User: The target is a putative quinol monooxygenase from Clostridiaceae, possibly a single domain of it, and the binder is an 87-residue minibinder.

Target sequence: MLTVVAKAIVKEEKIEEFKKYADEIIKETRKEEGNISYNLYEDSKNSNILTFIEFWRSEEDLQKHFNSKHFKEILPKMGELQKSETEINIYKEIR

Starting binder sequence: GLGKFVKLTEEEKERLLELAKELTRVAIKKGSVTMNELELVMLIADAKENEVPIEEALEIAKKIPVPKESEEVKQKAIKELKKLKKK

Modelled complex:
């Protein structure tokens, strides 16, 4: 099982538009067989720092996600609303 | 400018798909995924589907910097695209 933490620092005036695209990618991603969960979180102090925390059944299922139509179509649109590139880190659950 | 579109056999499409999967696997095993690696994955997929001409995909792929862990797979993708361009 893999955990993905994808942090986005969003342009303040674009937060609502970012959330709209986030709703779209969340809806499609949750349909993927290997997706255990896929949720968006707001940093407790900085409302423009929005972070996806995701659980995936396997490395192969995460590979399918990165190659999916919804990821390919929506990721660039969300990127245009950010101050910097998304930071994506991968974790293995050990406890 | 656009290059010409090349008709791909199912075998050629499968090789491009496997390269995109290999690139993704390397990035995941590295523990962090860069936007440049994802851009390269998407570019390979676009070339496979004839959404971008092979020659254009090749020139773009040469310009996408990737972490050292992904460089070998990037060069494999470039080699495949060069081969397809020569058809």
């Amino acid at each position: 099982m893999l955990t993905v933490v994808a942090k986005a620092i969003v342009k303040e005036e674009k937060i609502e538009e970012f959330k709209k695209y986030a709703d779209e990618i969340i809806k499609e991603t949750r349909k993927e067989e290997g997706n255990i969960s896929y949720n968006l979180y707001e940093d407790s102090k900085n409302s423009n720092i929005l972070t996806f925390i995701e659980f995936w059944r396997s490395e192969e299922d995460l590979q399918k996600h990165f190659n999916s139509k919804h990821f390919k179509e929506i990721l660039p649109k969300m990127g245009e609303l950010q101050k910097s590139e998304t930071e994506i880190n991968i974790y293995k659950e050990i406890r | 400018g656009l290059g010409k579109f090349v008709k791909l056999t199912e075998e050629e499409k499968e090789r491009l798909l496997e390269l995109a999967k290999e690139l993704t696997r390397v990035a995941i095993k590295k523990g962090s995924v860069t936007m440049n690696e994802l851009e390269l994955v998407m570019l390979i997929a676009d070339a496979k589907e004839n959404e971008v001409p092979i020659e254009e995909a090749l020139e773009i792929a040469k310009k996408i910097p990737v972490p050292k862990e992904s460089e070998e797979v990037k060069q494999k993708a470039i080699k495949e695209l060069k081969k397809l361009k020569k058809k």

What is the site like?

Expert: It spans helices and strands of the target, with hydrophobic L62, F66, F71, I88 and I90 alongside polar E59, Q63, K72 and E85. The binder meets it with its first two helices and the loop between them, whose backbone hydrogen-bonds to target I88 and I90. All structures and binding outcomes here are computed predictions, not measurements. Each variant is made from, and compared with, the best binder so far, called the parent.

User: Tell me whether V41I affects binding.

Expert: It seems to: predicted binding improves. In the binder's second helix, valine only grazes target F66 and N67. Isoleucine, one carbon larger, rests against F66, probably filling space beside the ring. Binder K21 also gains contact with target Q63 and a salt bridge to E60. V41I is carried forward.

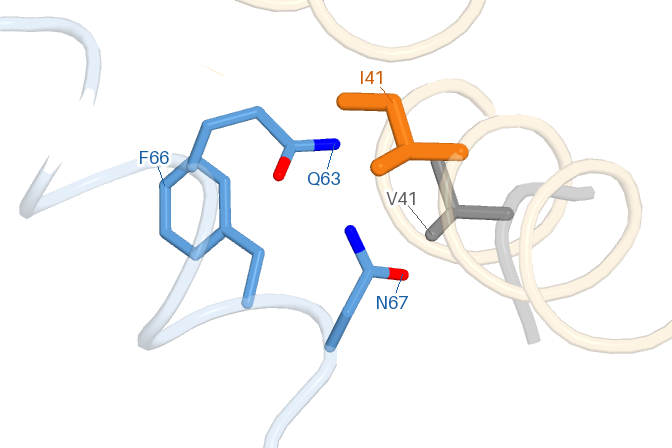
V41I beside target Q63, F66 and N67, with the old side chain gray, the new one orange and target residues blue. In every panel, a dashed line is a polar contact in that particular model; the description keeps to bonds found in a majority of the models.

User: Is the I28P variant predicted to be a poorer binder than the parent?

Expert: Yes, it is predicted to be far poorer. Binder I28, in the first helix, nestles against target L2, E59, L62 and I90. With proline, the binder has no reliable placement. Proline lacks the amide hydrogen a helix needs and may distort this segment.

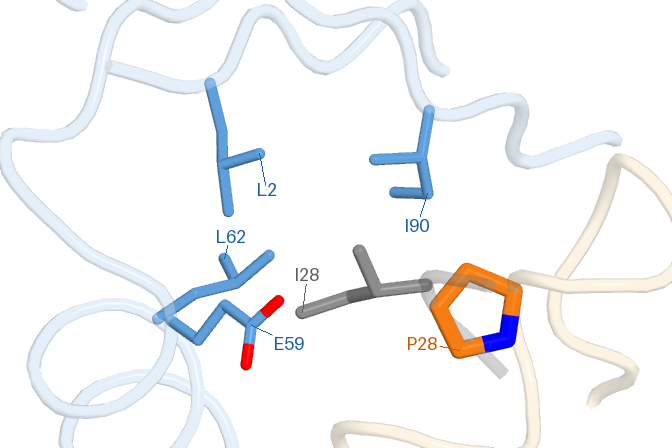
I28P laid onto the parent's pose, with target L2, E59, L62 and I90.

User: Would V33W be predicted to bind less well than the parent?

Expert: Yes, much weaker binding is predicted. V33, in the binder's loop, touches target F66, I88 and I90. Tryptophan keeps these and the backbone bond to I88, and reaches L62. However, binder K21 and T24 lose their packing against target Q63, and T24 also leaves F66. Despite new contacts elsewhere, the bulky ring may unseat the first helix.

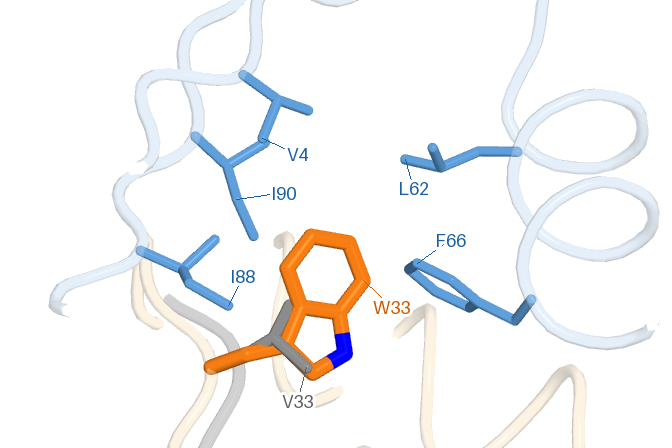
V33W among target V4, L62, F66, I88 and I90.

User: Rate I28H as positive, negative or null for predicted affinity.

Expert: Strongly negative, by prediction. Isoleucine's fit against target L2, E59, L62 and I90 gives way to a complex too uncertain to interpret. A polar, flat ring presumably suits this largely aliphatic patch poorly.

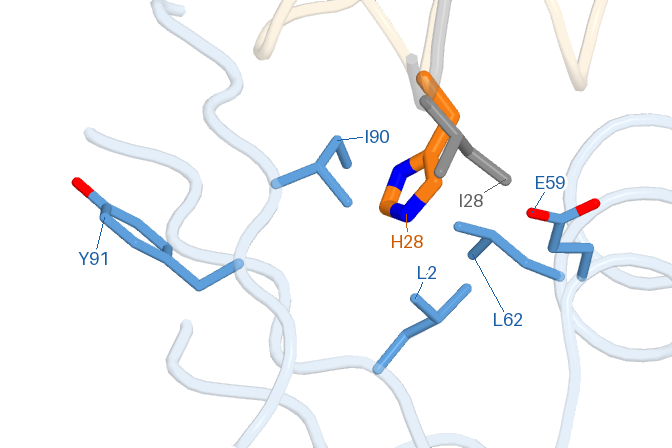
I28H laid onto the parent's pose, with target L2, E59, L62 and I90.

User: Does V33G help or hurt?

Expert: It hurts predicted binding badly. The backbone bond to target I88 survives, but the side-chain contacts with F66, I88 and I90 vanish, and binder I28 parts from target L62. Taken with tryptophan, this suggests the spot needs filling, but by something compact.

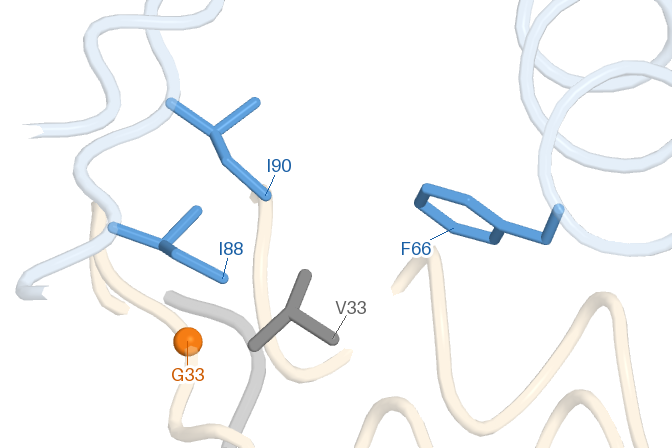
V33G beside target F66, I88 and I90.

User: Report the expected outcome of G31R relative to the parent.

Expert: Binding is expected to be impaired. G31, in the binder's loop, makes a backbone hydrogen bond with target I90. Arginine retains it and adds packing and hydrogen bonds with target N89 and Y91, while binder I41 loses target F66. The additions bring no net benefit, perhaps because the loop prefers a backbone shape that glycine adopts more easily.

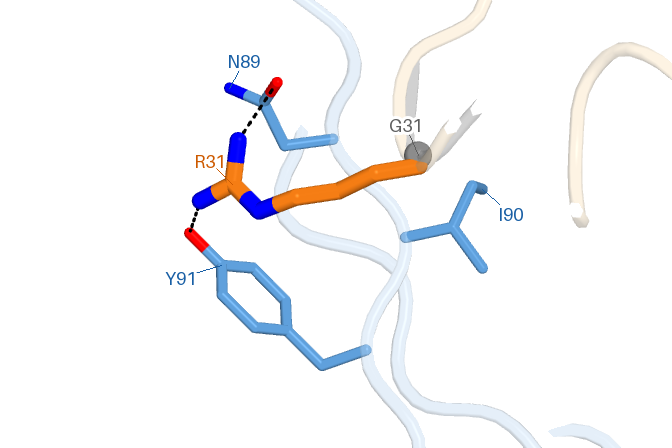
G31R beside target N89, I90 and Y91.

User: Tell me whether G31Y affects binding.

Expert: It seems to: modelled binding weakens. Tyrosine preserves glycine's backbone bond to target I90 and also leans on that residue. No contact is lost, so the contacts don't explain the decline, though loop strain could.

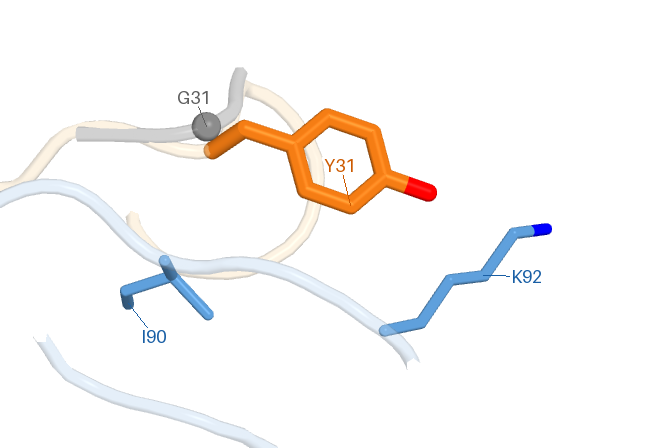
G31Y beside target I90 and K92.

User: Is the T24H variant expected to be a poorer binder than the parent?

Expert: Yes, a much poorer one in the prediction. T24, in the binder's first helix, sits against target Q63 and F66, and histidine yields no trustworthy bound arrangement. The ring may be too large for the space threonine occupies.

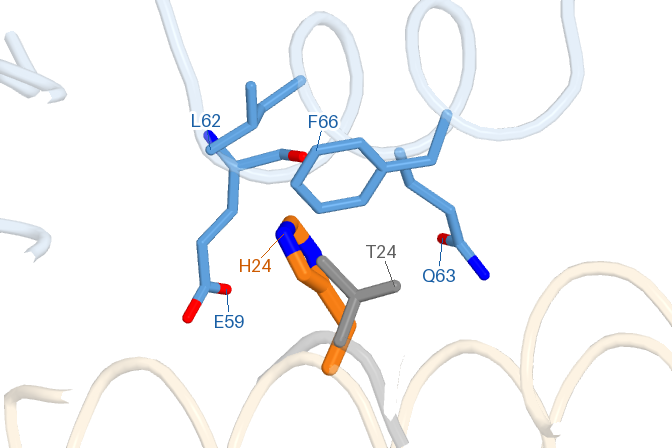
T24H with target E59, L62, Q63 and F66.

User: Would M42K be expected to bind less well?

Expert: Yes, far weaker binding is expected. M42, in the binder's second helix, lies against target F71 and K72, whereas lysine touches only K72, bringing like charges together. The bridge from binder K21 to target E60 also goes, as does binder A45's contact with target N67.

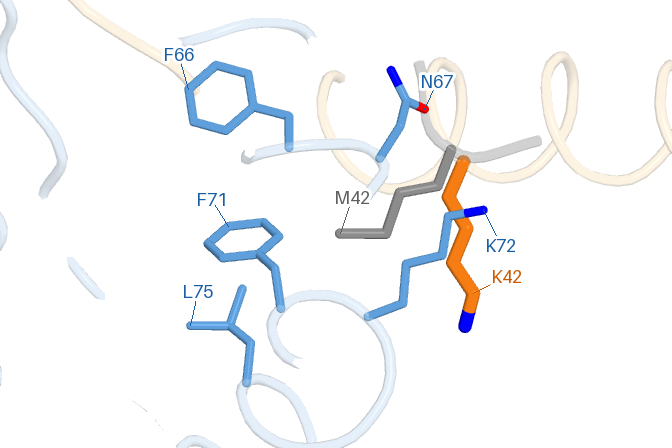
M42K near target F66, N67, F71 and K72.

User: How would you rate M42L for predicted affinity?

Expert: Very negative, as computed. Leucine also keeps target K72 and loses F71. The same K21 and A45 contacts disappear from the binder, and its I41 leaves target F66, although its R25 gains target E59. Since leucine is uncharged, repulsion cannot explain both variants. Methionine's long, flexible, nonpolar reach to F71 is the likelier requirement.

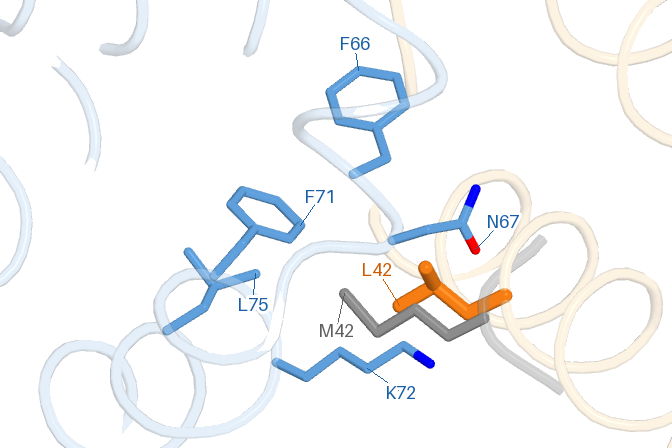
M42L near target F66, N67, F71 and K72.

User: Does G31L help or hurt?

Expert: It is predicted to hurt a great deal. Leucine keeps the backbone bond to target I90 and adds side-chain contact there, while binder K21 loses its bridge to target E60. Three quite different replacements all trail glycine, which points toward a backbone preference, though the contacts don't clearly say why leucine costs most.

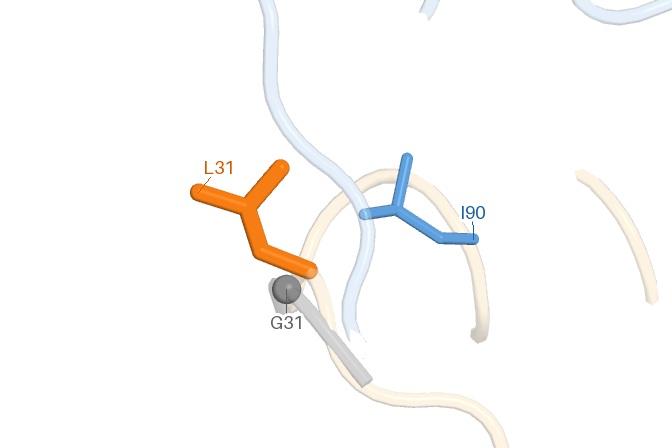
G31L beside target I90.

User: Report the expected outcome of L38K.

Expert: Severely impaired binding is expected. L38, in the binder's second helix, lies against the rings of target F66 and F71. With lysine, no dependable docking emerges, plausibly because burying a charge against those rings is costly.

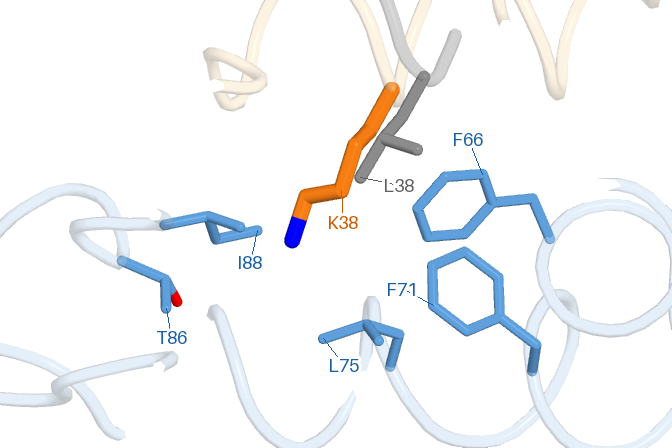
L38K with target F66, F71, L75 and I88.

User: Tell me whether I28V affects binding.

Expert: It seems to: computed binding improves. Valine gives up target L62 but holds L2, E59 and I90, and binder R25 now meets target E59. Unlike proline or histidine, it keeps isoleucine's branched, nonpolar character, and its smaller size may let the helix settle better. I28V joins V41I in the parent.

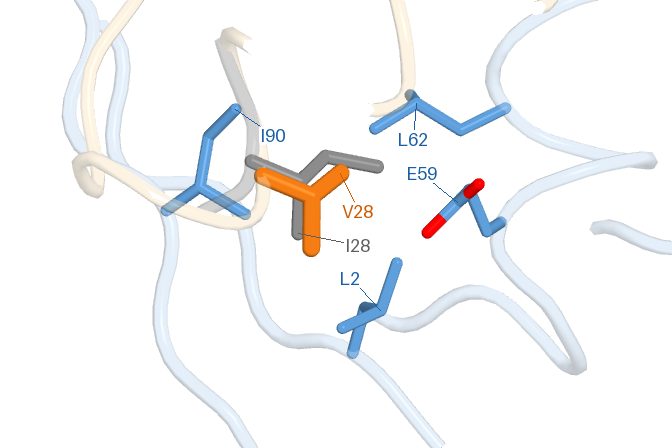
I28V among target L2, E59, L62 and I90.

User: Is the A20V variant predicted to be a poorer binder than this parent?

Expert: No, it is predicted to be a better one. Alanine, in the binder's first helix, only brushes target Q63 and N67, while valine makes fuller contact with Q63, possibly closing a small gap. The improvement comes even though binder K21 loses its bridge to target E60. A20V is kept.

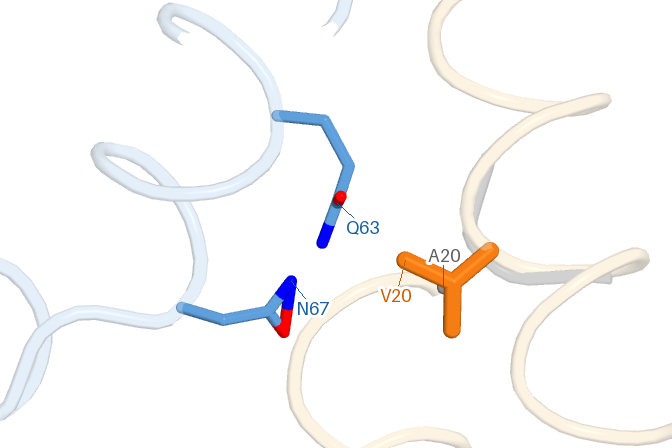
A20V beside target Q63 and N67.

User: Would A45G be predicted to bind less well?

Expert: No, better binding is predicted. Alanine, in the binder's second helix, presses on target N67, which glycine hardly reaches. Meanwhile, binder K21 and E51 form salt bridges with target E60 and K72, respectively, and binder M35 gains a backbone hydrogen bond to target E85. Glycine usually destabilizes helices, but removing the methyl may allow a closer fit elsewhere. A45G enters the parent.

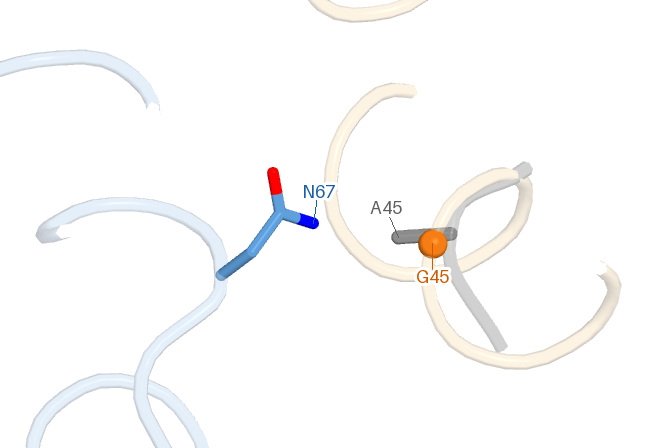
A45G beside target N67.

User: Rate V20A as positive, negative or null.

Expert: Null, most likely, for predicted affinity. In this background alanine contacts target Q63, as valine does. Binder T24 gains target L62, while binder R25 loses its packing and salt bridge with target E59. Valine's earlier advantage thus appears to depend on context. The parent retains V20.

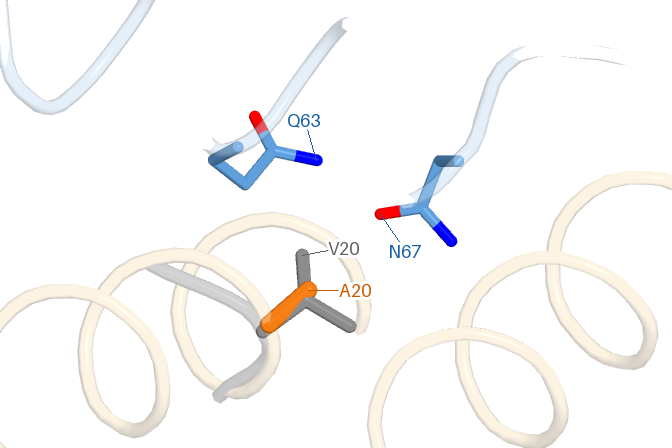
V20A beside target Q63 and N67.

User: Does M35T help or hurt?

Expert: Neither, as modelled. M35, in the binder's second helix, touches target E85, T86 and I88. Threonine drops T86 and I88 but keeps the contact and backbone bond with E85 and adds another hydrogen bond to it. The polar gain may offset the lost packing. M35 stays.

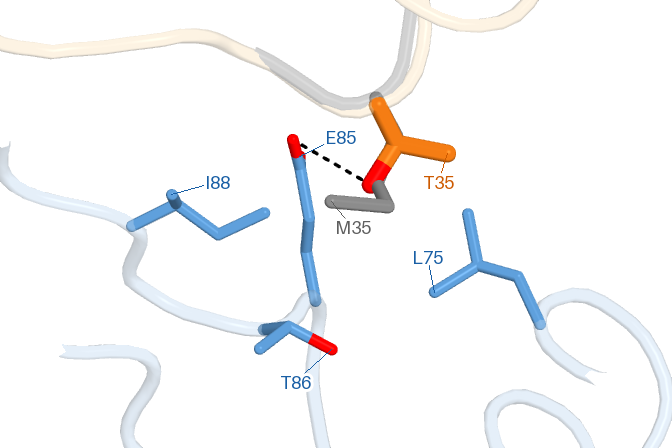
M35T near target E85, T86 and I88.

User: Report the expected outcome of L38D.

Expert: Binding is expected to be greatly impaired. Where leucine covers target F66 and F71, aspartate leaves the binder without a convincing position. Both charges fare badly here, which suggests these rings need a nonpolar partner.

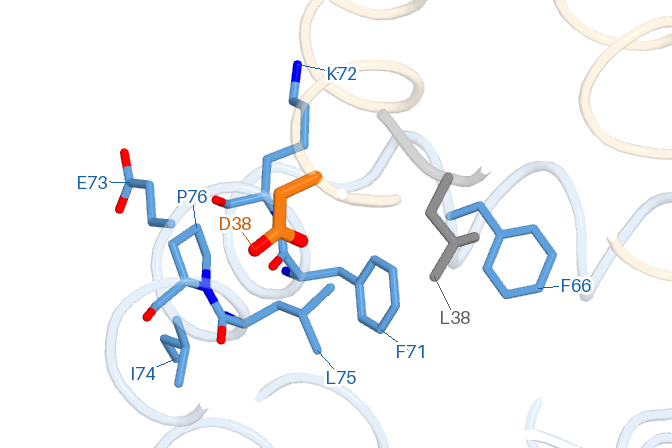
L38D laid onto the parent's pose, with target F66, F71, K72 and L75.

User: Tell me whether V26I affects binding.

Expert: It doesn't appear to: predicted binding is about the same. Neither side chain at this position in the binder's first helix touches the target consistently. Binder K21 loses its bridge to target E60, and binder V28 its contact with target I90, at no evident cost. The mutation is not kept.

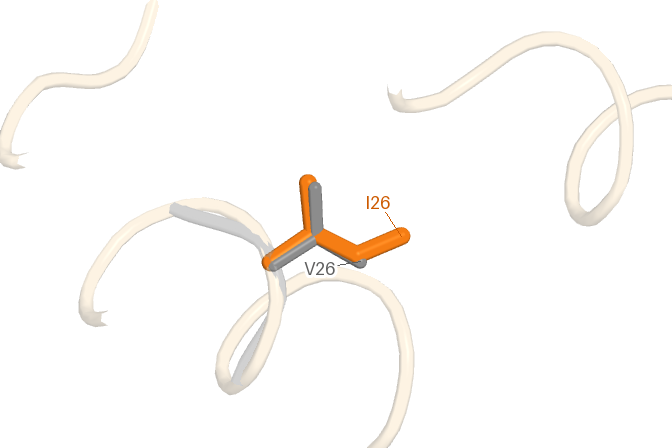
V26I, with no target residue close enough to be drawn.

User: Which design is best overall, and what does this target want from a binder?

Expert: The best is A20V/I28V/V41I/A45G, predicted to bind far better than the start, with a confidently modelled interface.

Final binder sequence: GLGKFVKLTEEEKERLLELVKELTRVAVKKGSVTMNELELIMLIGDAKENEVPIEEALEIAKKIPVPKESEEVKQKAIKELKKLKKK

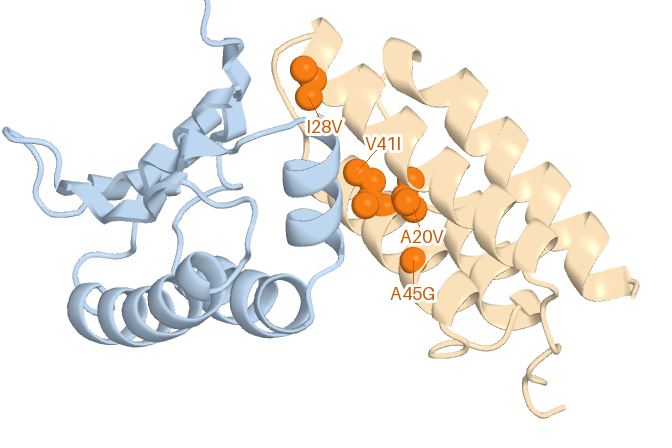
The final complex, with the target pale blue, the binder pale orange and the side chains that differ from the start as orange spheres.

The predictions favor closely fitted nonpolar side chains over the target's F66 and F71: leucine at binder position 38, isoleucine at 41 and methionine at 42. Toward target I88 and I90, they favor compact valines at binder positions 28 and 33 and glycine at 31, with the loop's backbone bonded to the target's strand. Small residues suit binder positions 24, where threonine meets target Q63 and F66, and 45, where glycine lies near target N67.

Around this core, binder K21, R25, D46 and E51 pair with opposite charges on the target. None is mutated directly, and the K21 bridge comes and goes without tracking the outcome. In the final background, the binder tolerates alanine at 20, isoleucine at 26 or threonine at 35.

In the binder, the predictions disfavor charge at 38, lysine or even leucine at 42, histidine at 24 or 28, proline at 28, a very large or absent side chain at 33, and each tested replacement of G31. Fit appears to matter more here than added contact.